The surface covered by this nanobody was made mostly of loops, with short pieces of strand and helix, and mixed small polar side chains with a few hydrophobic ones. It belonged to a DUF1540 domain-containing protein from Romboutsia. All structures and binding outcomes described here came from a prediction model, and none was measured.

Target sequence: MNGNLICLASTCFYNKCSNCYANGINISGSIASNTNGTHCLTFEDRKNATLTNSTSNEDYAKTYNIACQAKGCKHNDGGSCVALSVQINNENQSCETFCPR

Starting nanobody: EVQLVESGGGVVQPGGSLRLSCAASGFTFSTYPMYWYRQAAGIERELIASINAGGSAYYVDSVKGRFTISRDNSENTMYLQMNSLRAEDTGLYYCAKYRSGPNYYIYYNLLELLVWGQGTLVTVSS

Co-folded model of the target and the binder:
């Protein structure tokens, strides 16, 4: 199922108009009990992108491009995300869609 | 190049306190979450605390209430204040950051994405 991924982290190199143009999205949070315990590991500050030689895809990512460590989230199915919509916040690049099991 | 340098370890009696420091360089420290791991003899490294860019802290149950993670973005330094130390807290303490880089892939083993310092040894003994 193609779920929508919306990223509000406007400082991220991969962000264009709230879409993510990374190859894949890795979400940390093995001990997370809420949104703030998760973090998008793919996040890269635009200021650092030329230093790391980062490149964007031509197509934006969907929820099936997410690999997620947050086993406490009910949307986590074997490390994949089955949510119909995922939002990554601007404050700490955390998954606002996190829902405890 | 990302560099993380831990310090502040030592020998302390049970019930004592230590403050660990992690000096960071080679990245925009203030925008990234940081992590403390520890490794006791014969055990895999374990995550014990994390702090996000906004200062929210998370702890495993075994250290909650005794340890406090903090950061000073003006000094590019993370701290771990360890109080009420116990013998089981003995181990090598590492600060860590997930590396950033081009072309992240969804199949990475996330432990392989961590950049570690050299570690600082904490020994709690009577």
């Amino acid at each position: 199922m193609n779920g929508n991924l919306i990223c509000l982290a406007s400082t991220c190199f991969y962000n264009k108009c709230s879409n993510c143009y990374a190859n894949g999205i890795n979400i940390s949070g093995s001990i997370a009990s809420n949104t703030n315990g998760t973090h998008c590991l793919t996040f890269e500050d635009r200021k650092n992108a030329t230093l790391t030689n980062s490149t964007s895809n031509e197509d934006y990512a969907k929820t099936y491009n997410i690999a997620c460590q947050a086993k406490g989230c009910k949307h986590n199915d074997g490390g994949s995300c089955v949510a119909l919509s995922v939002q990554i916040n601007n404050e700490n690049q955390s998954c606002e869609t996190f829902c405890p099991r | 190049e990302v560099q993380l340098v831990e310090s502040g370890g030592g020998v302390v009696q049970p019930g004592g306190s230590l403050r660990l420091s992690c000096a960071a360089s080679g990245f925009t420290f203030s925008t990234y979450p940081m992590y403390w791991y520890r490794q006791a003899a014969g055990i895999e490294r374990e995550l014990i605390a994390s702090i996000n860019a906004g200062g929210s802290a998370y702890y495993v149950d075994s250290v909650k209430g005794r340890f406090t993670i903090s950061r000073d973005n003006s000094e590019n330094t993370m701290y771990l204040q360890m109080n009420s130390l116990r013998a089981e807290d003995t181990g090598l303490y590492y600060c860590a950051k997930y590396r950033s880089g081009p072309n992240y892939y969804i199949y990475y083993n996330l432990l392989e994405l961590l950049v570690w310092g050299q570690g600082t040894l904490v020994t709690v003994s009577s």

Residues were numbered sequentially along each chain, not by an antibody scheme. Each trial edited the best binder so far, called the parent.

Trial 1 made Y32R in CDR1, where the tyrosine had only grazed the target's Phe43 and Asn48. The modelled interaction got stronger, and the edit was kept. Arg32 was just as peripheral, near the target's His39 and Phe43, but the binder's Tyr105 gained packing against target Gly24 and Ile66. The benefit may therefore have been indirect.

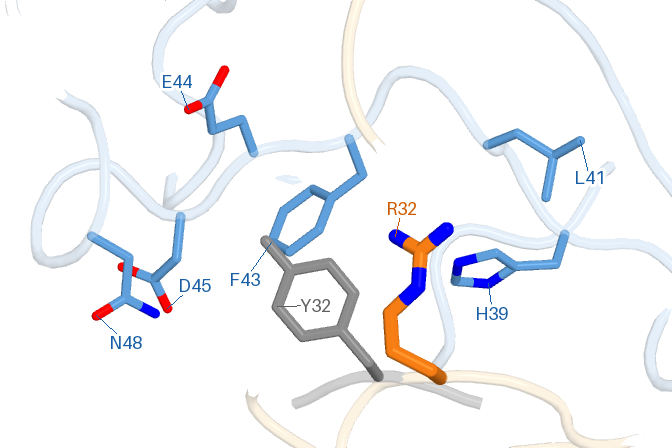
Y32R near target His39, Phe43 and Asn48, with the old side chain in gray, the new one in orange and target residues in blue. In every panel, a dashed line is a polar contact in that particular model; the discussion ignores those that don't recur across predictions.

Trial 2 combined Y58D in CDR2 with P102G in CDR3. Tyr58 had lain across the target's Ile31, Ala32, Asn34, Asn36 and Gly37, hydrogen-bonding to Asn34 and the Gly37 backbone, while Pro102 had just reached target Thr42. The pair was predicted to be beneficial and was carried forward. Asp58 still rested on Ile31 and Ala32, and now bonded to both the backbone and side chain of target Ser33, whose amide and hydroxyl groups suit a carboxylate. Gly102 made little contact, but the binder's Asn103 engaged target Asn23, and its Ser56 met target Asn36. Neither edit could be credited alone.

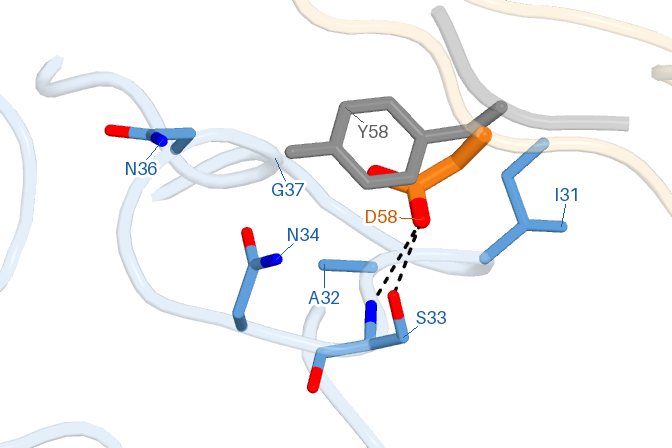
Y58D beside target Ile31, Ala32, Ser33 and Asn34.

Trial 3 introduced P33Q at a CDR1 proline that sat against the target's His39. The modelled interaction became much weaker, so the parent stayed. Gln33 reached the backbone of target Gly37 with a hydrogen bond but gave up His39. A flexible polar chain was probably a poor substitute for a ring that both packed and stiffened the loop.

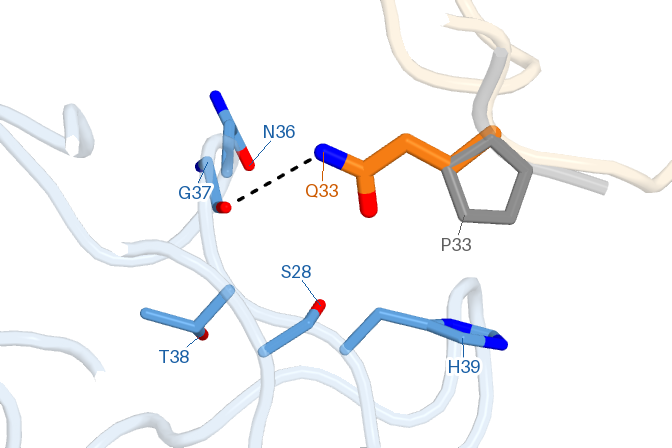
P33Q with target Gly37, Thr38 and His39.

Trial 4 tested D58T, replacing the aspartate that touched target Ile31 and Ala32 and bonded to Ser33. This was predicted to be harmful and was dropped. Of those partners Thr58 retained only Ile31. New contacts from binder Gly54 to target Asn92 and from binder Val60 to Ile31 apparently did not make up the loss.

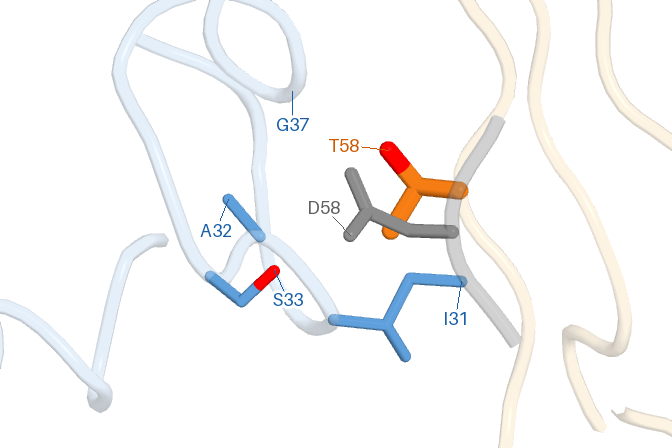
D58T next to target Ile31, Ala32 and Ser33.

In trial 5, D58L replaced the same aspartate on the target's Ile31 to Ser33 stretch. The edit was predicted to be strongly deleterious and was discarded. Leu58 packed against target Ile31, Ala32 and Gly37, but its side chain could not hydrogen-bond to Ser33. Hydrophobic contact alone seemed insufficient for this loop.

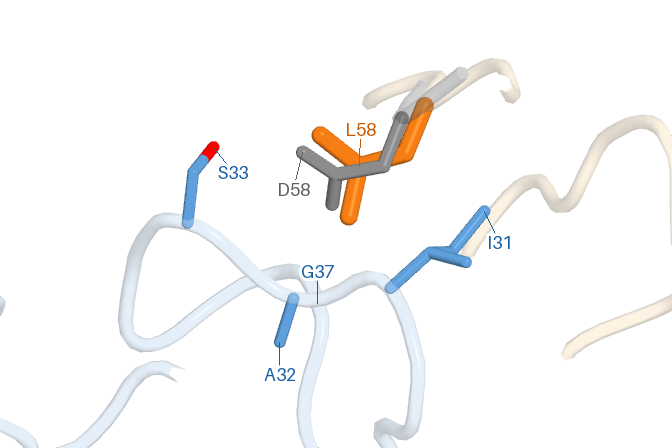
D58L with target Ile31, Ala32, Ser33 and Gly37.

Trial 6 made S50I in CDR2, where the serine had lightly brushed target Ile31. The modelled interaction weakened sharply, and the serine was retained. No reliable placement of the binder emerged, so contacts could not explain the result. One possibility was that the site lacked room for a larger, branched side chain.

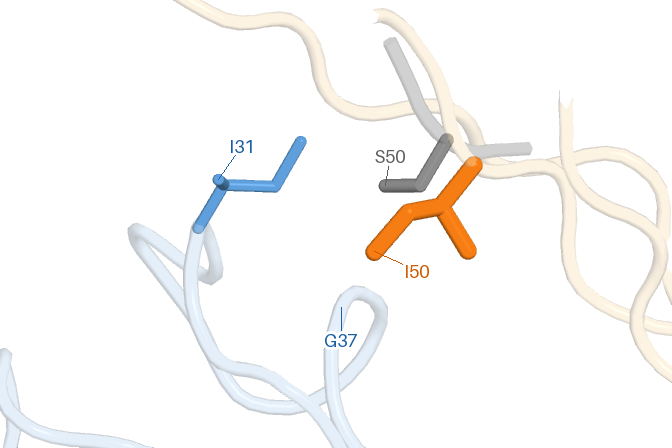
S50I near target Ile31 and Gly37.

Trial 7 paired G101W with N103L in CDR3. Gly101 had lain at the edge of the target's Phe43 and Glu44. Asn103 had nestled against target Tyr14, Ala22 and Asn23, bonding to the Asn23 and Thr55 backbones and, through its own backbone, to Tyr14. Together the edits were predicted to be very harmful, and neither was kept. Trp101 hardly reached Glu44, and Leu103 held only its packing on Tyr14. The lost hydrogen bonds were a plausible cause, although the tryptophan's bulk could also have contributed.

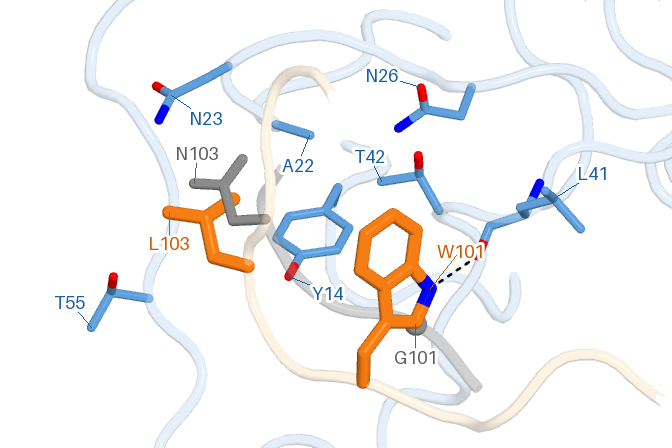
G101W and N103L with target Tyr14, Ala22, Asn23, Leu41 and Thr55.

Trial 8 changed two CDR3 tyrosines through Y98I and Y107F. Tyr98 had leaned on the target's Ser28 and Leu41, and Tyr107 on its Asn26. A far weaker modelled interaction followed, and the parent stood. The complex was too uncertain for its contacts to be read, and this trial did not separate the two edits.

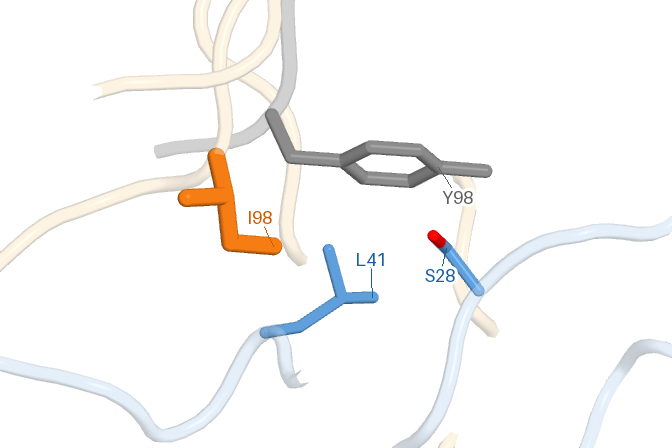
Y98I beside target Ser28 and Leu41.

Trial 9 placed Y105P in CDR3, removing a ring that had rested on target Asn23. This was predicted to be helpful, and the variant became the parent. Pro105 itself only skimmed target Asn23 and Asn26. However, the binder's Gly101 formed a backbone-to-backbone hydrogen bond with target Phe43, and its Asn103 added bonds to Asn23, while its Tyr107 left Asn26. Proline restricts the backbone and may have held the loop in a shape that served its neighbours.

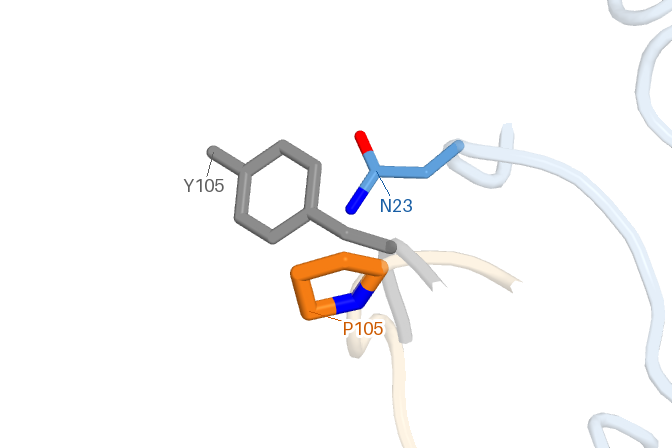
Y105P next to target Asn23.

Trial 10 made D58N, swapping an amide for the carboxylate that bonded to target Ser33 beside Ile31 and Ala32. The modelled interaction got weaker, and aspartate stayed. Asn58 preserved the Ser33 bonds and the Ile31 contact but no longer packed against Ala32. Hydrogen bonding alone was thus unlikely to explain the preference for aspartate, whose charge or closer fit probably mattered too.

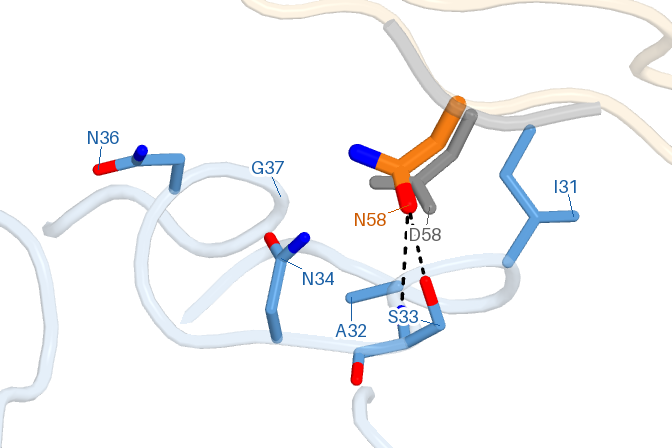
D58N among target Ile31, Ala32, Ser33 and Asn34.

Trial 11 applied Y59A to a CDR2 tyrosine in marginal contact with target Ile31. The edit was predicted to be neutral and was not adopted. Ala59 was equally marginal, and the binder's Ile106 picked up target Asn23. The aromatic ring seemed to contribute little to the interface.

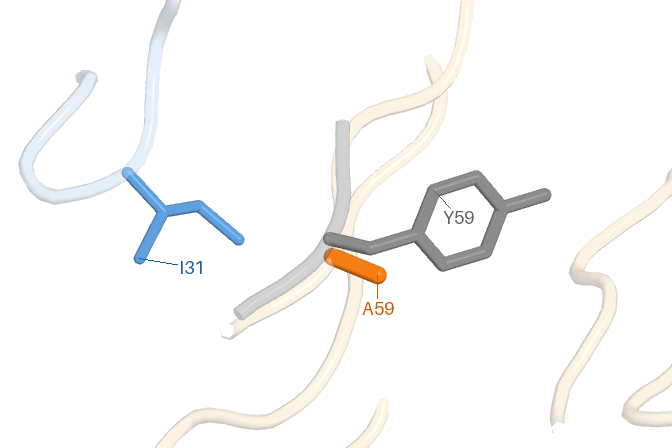
Y59A near target Ile31.

Trial 12 tested N103H. In the parent, this asparagine packed against target Tyr14, Ala22 and Asn23 and hydrogen-bonded with Tyr14, Asn23, Thr55 and Asn57. Histidine was predicted to be deleterious and was rejected. It made only glancing contact with Thr55. The bond from binder Gly101 to target Phe43 also disappeared, as did the packing of binder Ile106 on target Gly24, suggesting that the larger ring had displaced the loop.

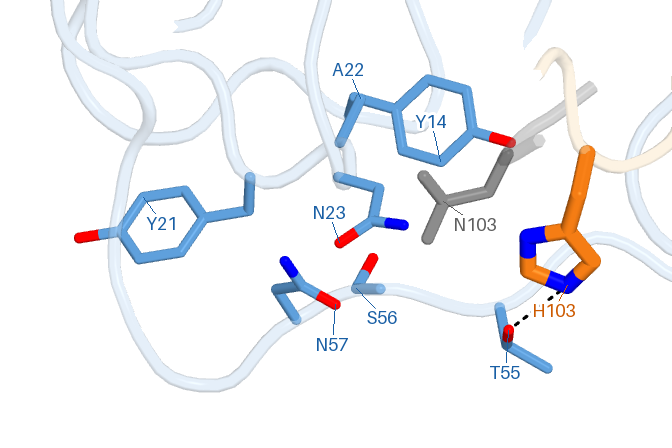
N103H with target Tyr14, Ala22, Asn23, Thr55 and Asn57.

Trial 13 put N103D into the same network around target Tyr14, Asn23 and Thr55. The modelled interaction weakened, leaving the parent in place. Asp103 lay only loosely by target Tyr14, Ser54 and Thr55, and the binder lost the bonds from its Gly101 to target Phe43 and its Tyr107 to target Ser80. Aspartate matches asparagine in size but lacks the amide that donates hydrogen bonds to backbone carbonyls, which this site likely required.

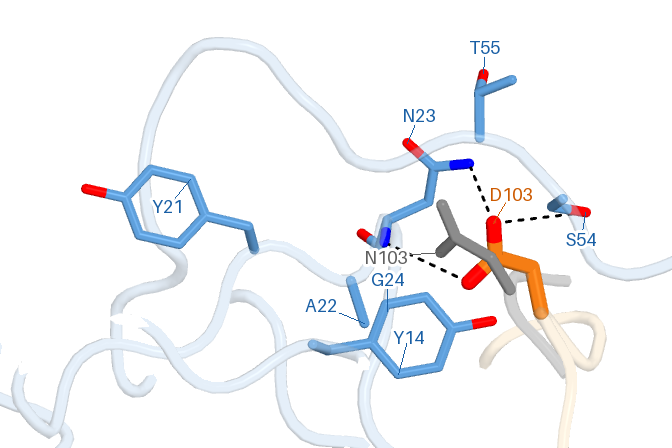
N103D with target Tyr14, Asn23, Ser54 and Thr55.

Trial 14 made Y107F alone, at a tyrosine that now lay on target Ala67 and bonded to Ser80. Removing the hydroxyl was predicted to be harmless, though the parent was retained. Phe107 packed against both residues, so the hydrogen bond appeared dispensable. This pointed toward Y98I as the problem in trial 8, although that trial had a different parent.

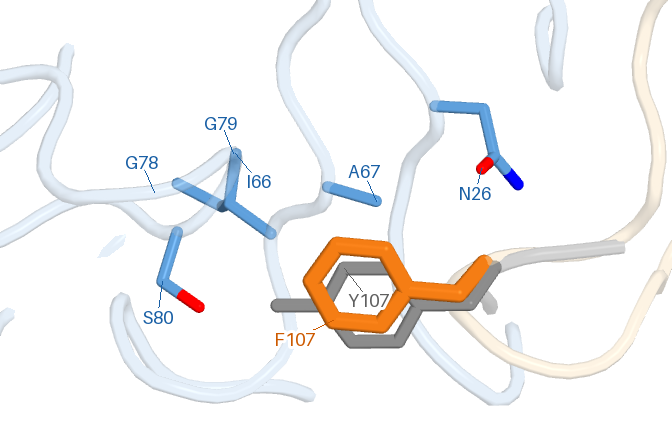
Y107F beside target Ala67, Gly79 and Ser80.

In trial 15, G101A added a methyl group where the binder's backbone bonded to that of target Phe43. The modelled interaction stayed about the same, and glycine remained. Ala101 bonded instead to the backbone of target Leu41 and packed against that residue, while binder Tyr107 lost target Ala67 and Ser80. The gains and losses may have cancelled.

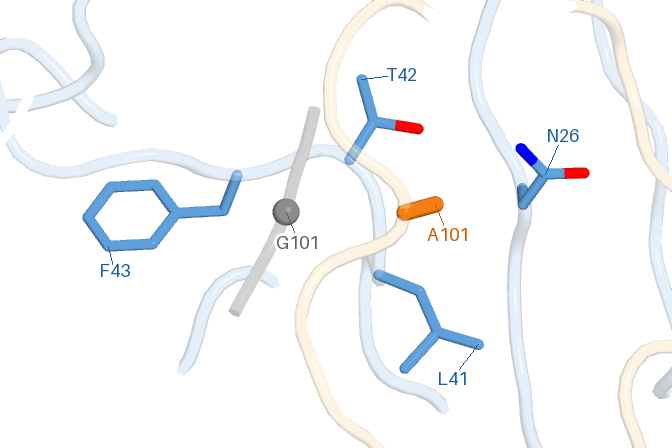
G101A with target Leu41, Thr42 and Phe43.

Trial 16 made Y59S at the tyrosine on the fringe of target Ile31. It was predicted to be neutral and was not carried forward. Ser59 scarcely touched Ile31, supporting the inference from alanine that this side chain mattered little.

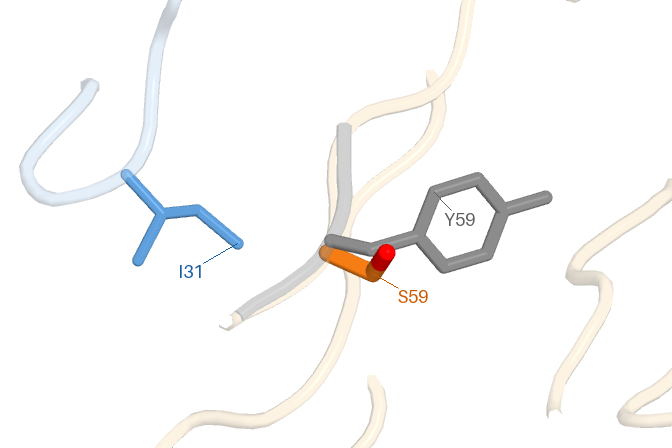
Y59S near target Ile31.

The best design overall came from trial 9 and carried Y32R, Y58D, P102G and Y105P. Its modelled interaction was much stronger than that of the starting nanobody, and its interface was predicted with confidence.

Final nanobody: EVQLVESGGGVVQPGGSLRLSCAASGFTFSTRPMYWYRQAAGIERELIASINAGGSADYVDSVKGRFTISRDNSENTMYLQMNSLRAEDTGLYYCAKYRSGGNYPIYYNLLELLVWGQGTLVTVSS

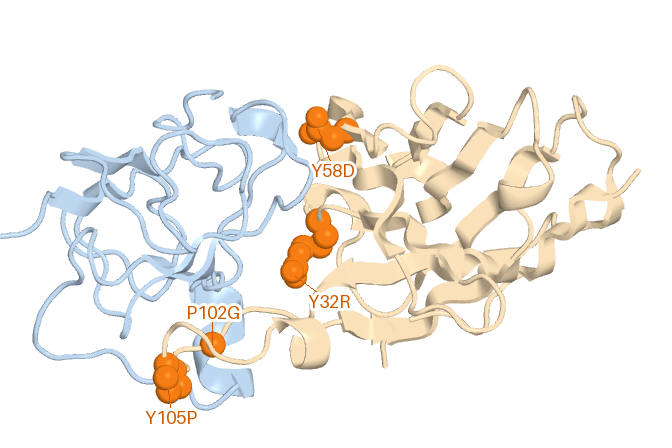
The whole final complex, with the target in pale blue, the binder in pale orange and side chains that differ from the start as orange spheres.

The predictions favored two short polar anchors on the binder. Position 58 did best with aspartate against target Ile31, Ala32 and Ser33, ahead of tyrosine (replaced in a paired edit), asparagine, threonine and especially leucine. Position 103 did best with asparagine among target Tyr14, Asn23, Thr55 and Asn57, where neither histidine nor aspartate could stand in. Around these anchors, packing came from binder Pro33 on target His39, Leu47 on target Ile31 and Tyr98 on target Leu41, with further contacts from binder Ile106 and Leu110. Of these, only Pro33 was tested alone.

The predictions also favored the binder's Arg32 and Pro105, probably for indirect effects, and accepted either tyrosine or phenylalanine at 107, glycine or alanine at 101, and small residues at 59. They argued against glutamine at 33, isoleucine at 50 and, less certainly, isoleucine at 98, and against trading either polar anchor for a hydrophobic side chain.